# Reading a minibinder's interface with a DinB-like protein

The target is a DinB-like domain-containing protein from Actinomycetes: MAQTDTIGDTIGATPHDALRRRPAPGVWSPQEYLGHLRESMAFHRWLIEQALAEPDPLIPMVDPDASVANAHYNDDDTAELLAQFDRRIGRLAALLAGLDDAAAKQTLTLGERQITVALIARSAWHECHHHHGDMRRALTGADR

The starting design is an 86-residue minibinder: SPPFFDFDDDDEDDEDEDRVIRRAIRAVSSVLDQEDDGIDSAIRGFYRLAAKAILRRLDRRKDPDESLRDAARSLLRRFDERFARR

Computed backbone of the complex, before any changes:
């Protein structure tokens, strides 16, 4: 019976205008964090798929700040954005559950840094946990 | 390789949604059936988040399959029982 222990609970408990309010210049709104996370879950799944398909493929670095600025997530329907996030979470969970030790040790090179599938999997969780905290802080800060 | 993050995996109606939900339930259940040696603590939180996401997807549907809903609730209960005892 945890009512606000997930991103979905936080989003569902928050009024429309509060979701879209940036608490300060250069700080994303809760809805912008949700849009970023939706894409991040698909990106982590894609990264793992690349590392499993070929030995150590080279993946160019991406800029999440530019991505969020260009996507205009505050204009999106919140329910649809959350539904897409939930679907992507499910797809990533299914991929992670199928990993064995050999798969977890495979690598890719992201920009100039070689990383393992295990690190990518851990990073997907840390993204959700970290940005859930960011959403909560944005909601608290927005009341100032 | 794709030019950007054009992930086109959310387009269709409910065409395969039940199949995707069943696959996700099986995946998380398989993890719960393993010993604790196949999962570290960081990934454990992700699987709980996935179980909650499955329930939200089922709650959004107009006519959800009650057996899928029961399976998803059972999965979350098993997850919490398995890891709360530790």
């Amino acid at each position: 019976m945890a009512q606000t222990d997930t991103i979905g609970d936080t989003i569902g408990a928050t009024p429309h205008d509060a979701l879209r309010r940036r608490p300060a210049p250069g700080v994303w709104s809760p809805q912008e964090y949700l849009g970023h996370l939706r894409e991040s879950m698909a990106f982590h799944r894609w990264l793992i798929e690349q590392a499993l398909a070929e030995p150590d493929p080279l993946i160019p670095m991406v800029d999440p700040d530019a991505s969020v600025a260009n996507a205009h997530y505050n204009d999106d329907d919140t329910a649809e954005l959350l539904a897409q996030f939930d679907r992507r979470i499910g797809r990533l969970a299914a991929l992670l559950a199928g990993l064995d030790d050999a798969a977890a040790k495979q690598t890719l090179t992201l920009g100039e840094r070689q990383i393992t599938v295990a690190l990518i999997a851990r990073s997907a969780w840390h993204e959700c946990h970290h940005h859930h905290g960011d959403m909560r802080r944005a909601l608290t800060g927005a009341d100032r | 390789s794709p030019p950007f993050f054009d992930f086109d995996d959310d387009d269709e109606d409910d065409e395969d949604e039940d199949r995707v939900i069943r696959r996700a339930i099986r995946a998380v259940s398989s993890v719960l059936d393993q010993e604790d040696d196949g999962i570290d603590s960081a990934i454990r939180g992700f699987y709980r988040l996935a179980a909650k996401a499955i329930l939200r997807r089922l709650d959004r549907r107009k006519d959800p399959d009650e057996s899928l809903r029961d399976a998803a609730r059972s999965l979350l209960r098993r997850f919490d029982e398995r890891f709360a005892r530790r």

The site is mostly helical. The binder's second helix lies against a hydrophobic patch that includes target M41, I89, L92, L96 and W125, while an acidic binder loop meets target R45, R88 and R91. All structures and binding outcomes here are computed, not measured.

## Trial 1: F to D at position 46, A to E at position 50

Problem: Binder F46 sits in the hydrophobic patch, and A50 grazes target I89 and A93. Would this variant bind better or worse than the starting design?

Solution: Worse, by prediction, with no reliable pose. Burying carboxylates among nonpolar side chains is probably costly, though the two changes cannot be separated.

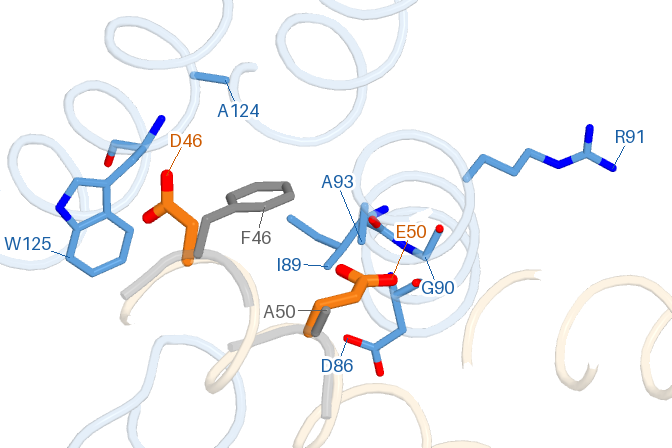
F to D at 46 and A to E at 50 near target I89, A93 and W125, with old side chains gray, new ones orange and target residues blue. Here and below, any dashes link polar atoms that lie close in one sampled model; the discussion ignores those that don't recur across predictions.

## Trial 2: V to I at position 20

Problem: Binder V20, in the first helix, brushes target R91. Does the binder bind better with isoleucine?

Solution: No, predicted binding is about the same. I20 rests against R91, but the extra carbon seems to add little, and valine stays.

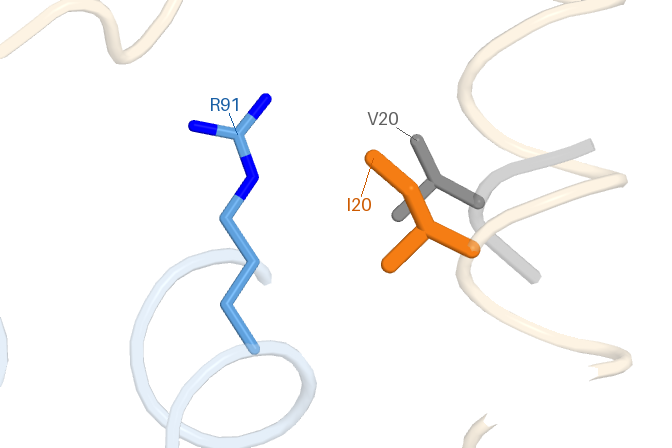
V to I at 20 beside target R91.

## Trial 3: P to R at position 2, L to A at position 49

Problem: Binder P2 skims target W46, and L49 lies against target T6 and C128. Are these changes harmful or helpful?

Solution: Very harmful, the prediction suggests, and no dependable pose emerges. Alanine may leave a gap, or arginine may be repelled by nearby target arginines.

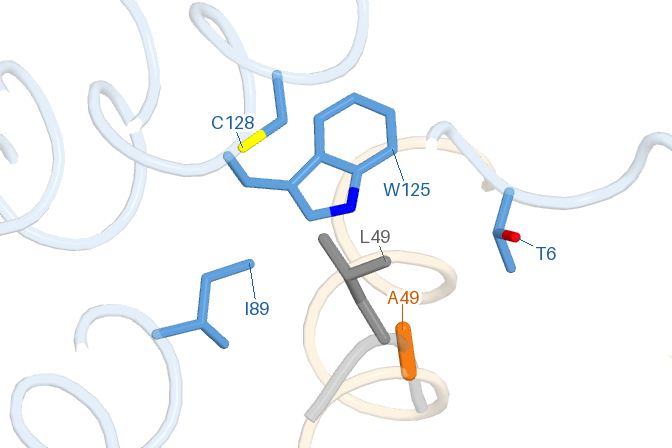
L to A at 49 among target T6, I89, W125 and C128.

## Trial 4: G to H at position 45

Problem: Binder G45, in the second helix, scarcely reaches target W125. Is this variant a weaker or stronger partner?

Solution: Much stronger in the model, and it becomes the running best. H45 and binder L49 now pack against W125, although binder D40 loses its salt bridge to target R122. The new ring probably covers tryptophan surface that glycine left bare.

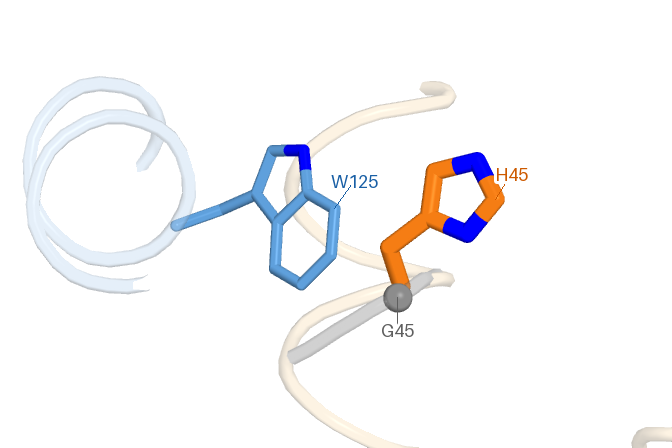
G to H at 45 beside target W125.

## Trial 5: A to R at position 24, F to E at position 46

Problem: Binder A24 touches target A94, and F46 fills the hydrophobic patch. Explain what these changes do to binding.

Solution: They severely impair predicted binding, leaving no trustworthy pose. Charge at 46 is again a suspect, but arginine may also crowd A94.

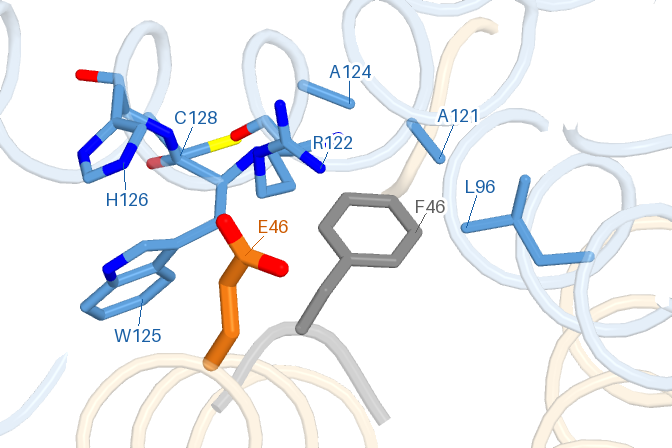
F to E at 46 near target L96, A124 and W125.

## Trial 6: D to L at position 10, F to H at position 46

Problem: Binder D10 pairs with target R87 and R88, while F46 occupies the patch. Does this variant outperform the running best?

Solution: No, it is predicted to underperform badly, and its pose is uncertain. Histidine keeps a ring but may be too small and polar here, and leucine cannot form salt bridges.

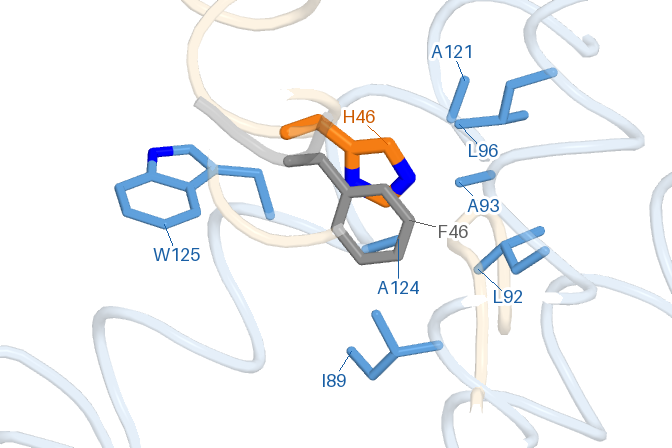
F to H at 46 among target I89, L92, L96 and W125.

## Trial 7: P to S at position 3, D to N at position 11, V to L at position 28

Problem: Binder P3 has no lasting contact, D11 grazes target R87, and V28 grazes target A93 and A97. Would this variant bind better or worse?

Solution: Better, by prediction, so all three changes carry forward. S3 hydrogen-bonds to target E39 and R88, N11 has no steady partner, and L28 remains peripheral. The serine hydroxyl is a plausible contributor, though it is not tested alone.

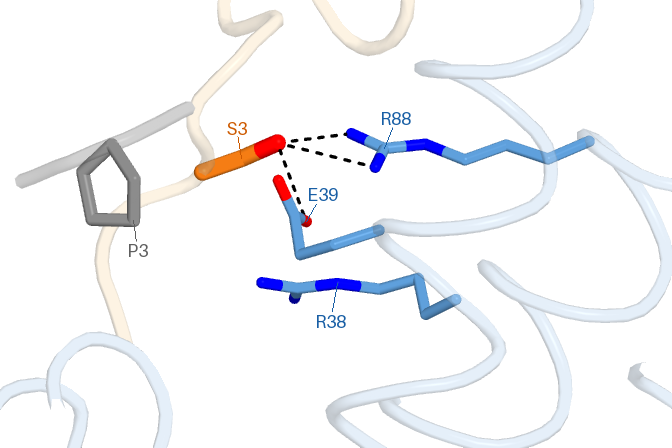
P to S at 3 near target R38, E39 and R88.

## Trial 8: F to I at position 5, A to L at position 42, A to M at position 50

Problem: Binder F5 lies on target A42, F43 and W46. Binder A42 meets target R122, W125 and H126, and A50 skims target I89 and A93. Does the binder bind better with these changes?

Solution: No, predicted binding is far worse, with no reliable pose. Leucine or methionine may overfill a tight space, or the ring at 5 may be missed.

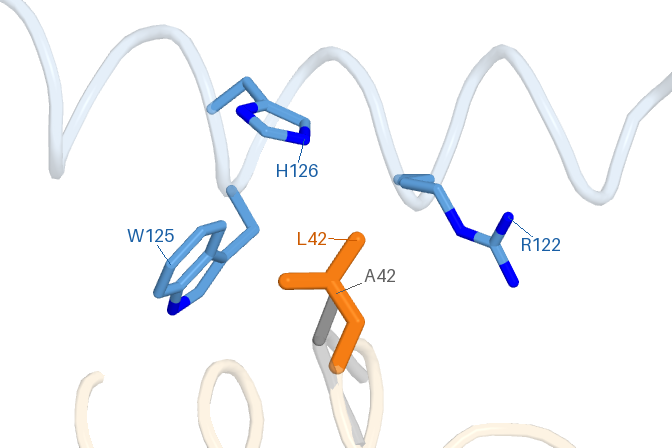
A to L at 42 near target R122, W125 and H126.

## Trial 9: R to V at position 56, R to K at position 57

Problem: Binder R56 forms a salt bridge with target D86. Binder R57 touches D86 and the like-charged target R87. Are these changes harmful or helpful?

Solution: Very harmful in the model, which finds no convincing pose. Valine gives up the salt bridge, while lysine presumably keeps the repulsion.

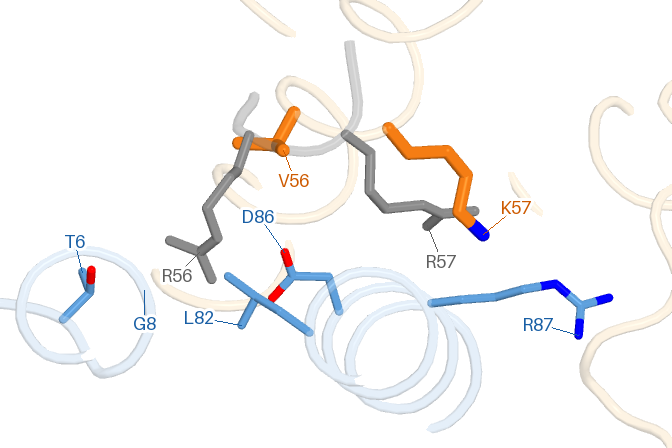
R to V at 56 and R to K at 57 near target G8, D86 and R87.

## Trial 10: V to I at position 20

Problem: In the current running best, binder V20 still only brushes target R91. Is the isoleucine variant a weaker or stronger partner?

Solution: Neither, by prediction. I20 again leans on R91, apparently to little effect, and is not kept.

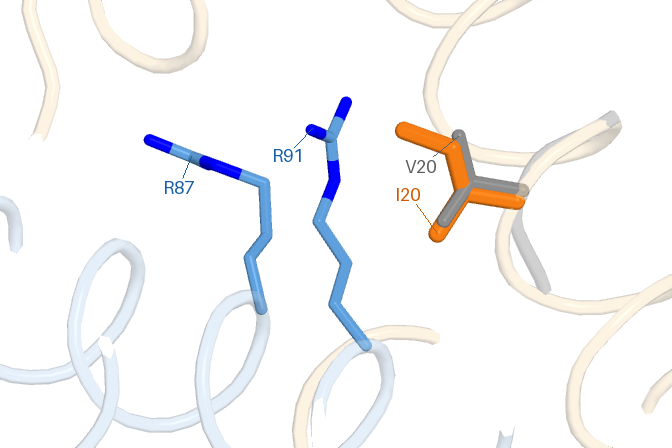
V to I at 20 near target R87 and R91.

## Trial 11: S to E at position 29

Problem: Binder S29, in the first helix, has no steady target contact. Explain what glutamate does to binding.

Solution: It leaves predicted binding essentially unchanged and is not kept. Binder R60 gains a salt bridge to target D86, but E29 itself finds no partner, which may explain the indifference.

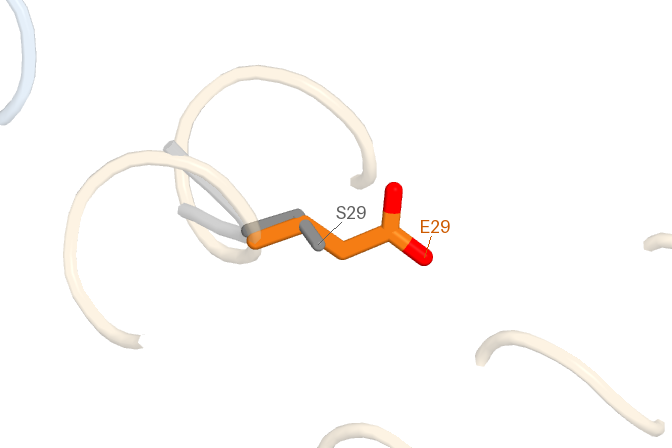
S to E at 29, with no target residue close enough to draw.

## Trial 12: E to L at position 12, A to V at position 42, R to L at position 57

Problem: Binder E12 pairs with target R87, which binder R57 also approaches. Binder A42 meets target R122, W125 and H126. Does this variant outperform the running best?

Solution: Yes, it is predicted to, and all three changes carry forward. L57 packs against target A83, D86 and R87, and V42 keeps R122 and W125. L12 touches R87, which now pairs with binder E17. Relief of repulsion at 57 may help, but the credit cannot be divided.

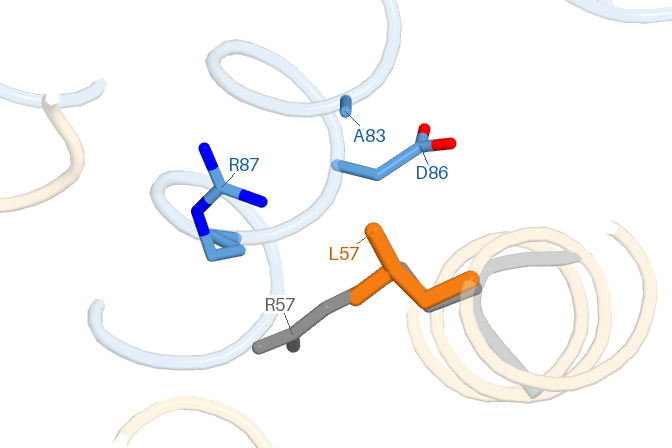
R to L at 57 near target A83, D86 and R87.

## Trial 13: F to Y at position 4, L to F at position 28, L to K at position 57

Problem: Binder F4 rests on target W46, L28 grazes target A93 and A97, and L57 covers target A83, D86 and R87. Would this variant bind better or worse?

Solution: Far worse, by prediction, with no dependable pose. Lysine restores positive charge beside R87, though either larger side chain at 4 or 28 could also interfere.

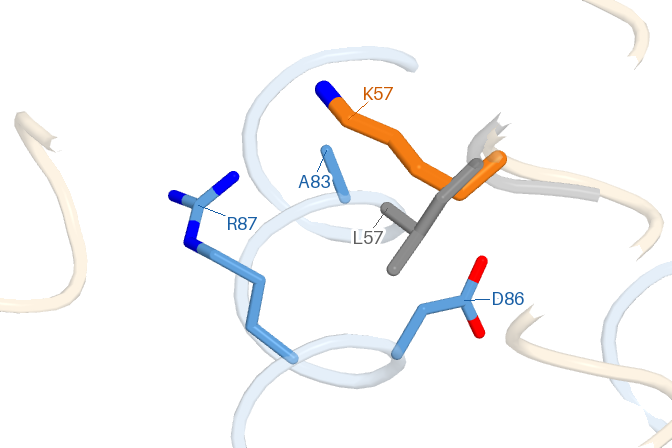
L to K at 57 near target A83, D86 and R87.

## Trial 14: R to Y at position 48, L to Q at position 49

Problem: Binder R48 pairs with target D5, and L49 now only skims target T6, I89, W125 and C128. Does the binder bind better with these changes?

Solution: No, predicted binding is about the same, and neither is kept. Both new residues touch T6, and Q49 hydrogen-bonds to the backbone of target I7, perhaps offsetting the lost salt bridge.

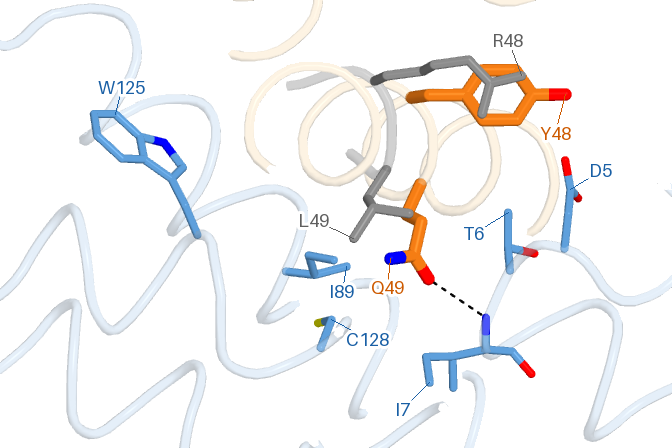
R to Y at 48 and L to Q at 49 near target D5, T6 and I7.

## Trial 15: F to L at position 4, D to G at position 6, I to L at position 43

Problem: Binder F4 rests on target W46, D6 has no steady partner, and I43 meets target A121 and R122. Are these changes harmful or helpful?

Solution: Neither, the model suggests, so the running best stands. L4 makes a backbone hydrogen bond to target E39, G6 stays free, and L43 keeps A121. Binder Y47 loses its hydrogen bond to target A97, so gains and losses may cancel.

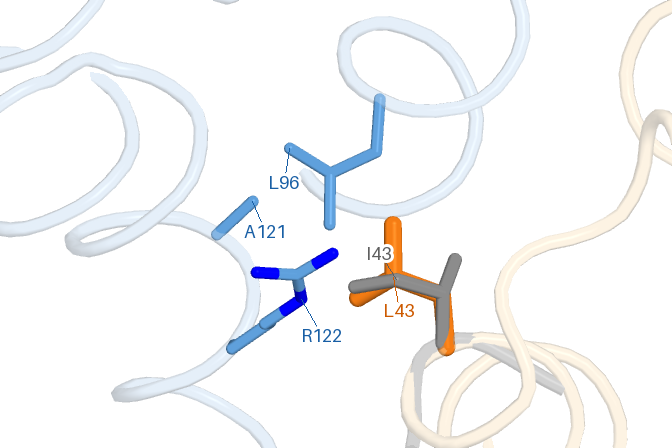
I to L at 43 near target L96, A121 and R122.

## Trial 16: N to Q at position 11, A to N at position 53

Problem: Binder N11 brushes target R87, and A53 lies against target D86. Is this variant a weaker or stronger partner?

Solution: Neither, by prediction, and it is set aside. Q11 has no steady contact. N53 hydrogen-bonds to D86, which may merely replace bonds to water.

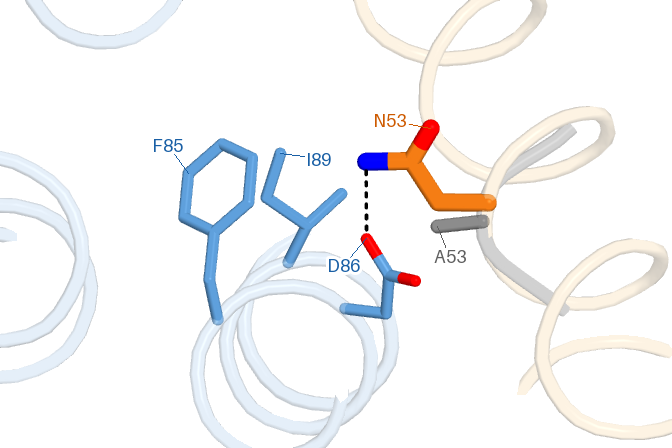
A to N at 53 near target F85, D86 and I89.

## Trial 17: L to Y at position 12, E to A at position 17, R to K at position 60

Problem: Binder L12 and E17 both touch target R87, with E17 forming a salt bridge. Binder R60 rests on target A83. Explain what these changes do to binding.

Solution: They impair predicted binding. Y12 hardly reaches R87, A17 loses contact, and K60 only grazes target L82. Loosening the hold on R87 is a possible cause.

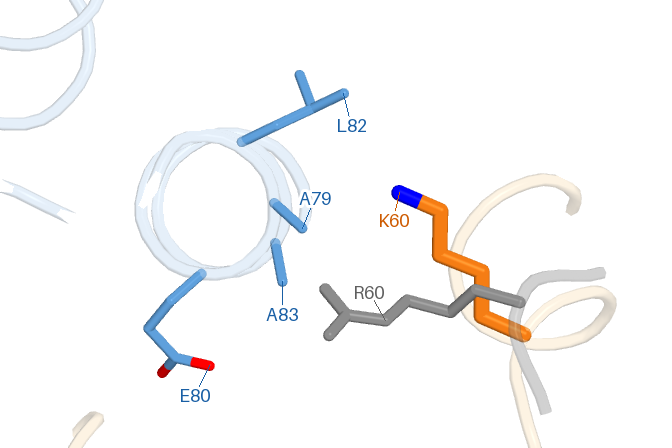
R to K at 60 near target L82 and A83.

## Trial 18: D to E at position 10, R to Q at position 60

Problem: Binder D10 now hydrogen-bonds to target Q84, and R60 rests on target A83. Does this variant outperform the running best?

Solution: Yes, by prediction, and both changes are kept. E10 forms a salt bridge with target R88, while Q60 has no steady contact. Binder S1 gains bonds to target R38 and D76, and E17 loses its salt bridge to R87. Glutamate's longer reach may help, though it is not tested alone.

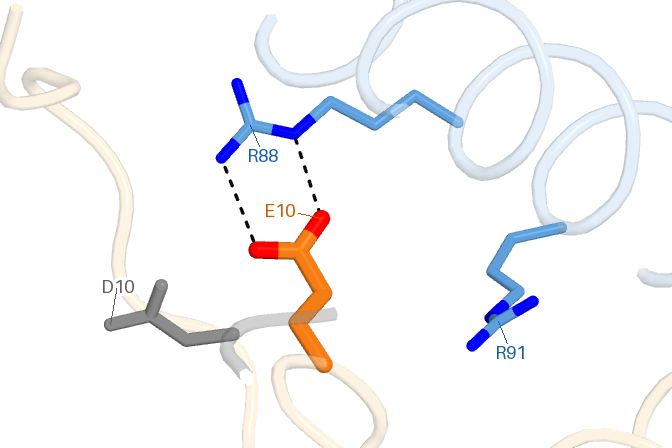
D to E at 10 near target R88 and R91.

## What this target wants from a binder

The overall best comes from trial 18: SPSFFDFDDENLDDEDEDRVIRRAIRALSSVLDQEDDGIDSVIRHFYRLAAKAILRLLDQRKDPDESLRDAARSLLRRFDERFARR

It is predicted to bind far better than the starting design, with a confidently modelled interface.

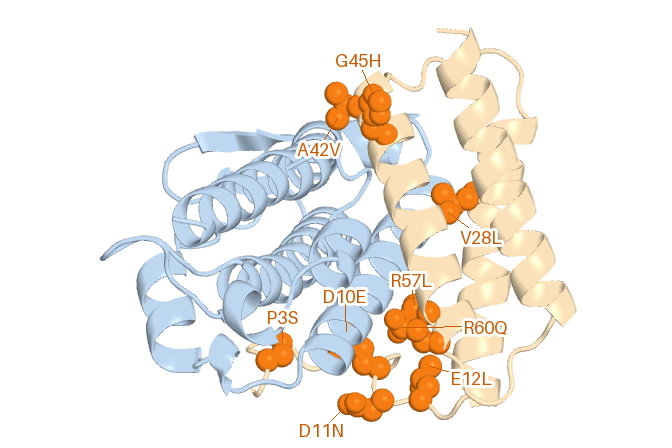
The final complex, with the target pale blue, the binder pale orange and side chains that differ from the start as orange spheres.

The predictions favor a hydrophobic core on the binder's second helix: F46 in the patch, Y47 against target L96 and A97, and compact V42 beside target R122 and W125. Histidine at 45, covering W125, is the only change shown to improve predicted binding alone.

Around this core, they favor complementary charges. Binder D9, E10 and E17 face target R45, R88 and R91, binder R56 pairs with target D86, and neutral L57 lies beside target R87. Near the binder's N-terminus, S3 supplies hydrogen bonds and F5 covers target F43 and W46.

The predictions argue against charged or polar residues at 46, lysine at 57, and perhaps added bulk at 50 or leucine at 42, although each was tried alongside other changes. The changes at 20 and 29 make little predicted difference, a reminder that an extra contact need not improve a design.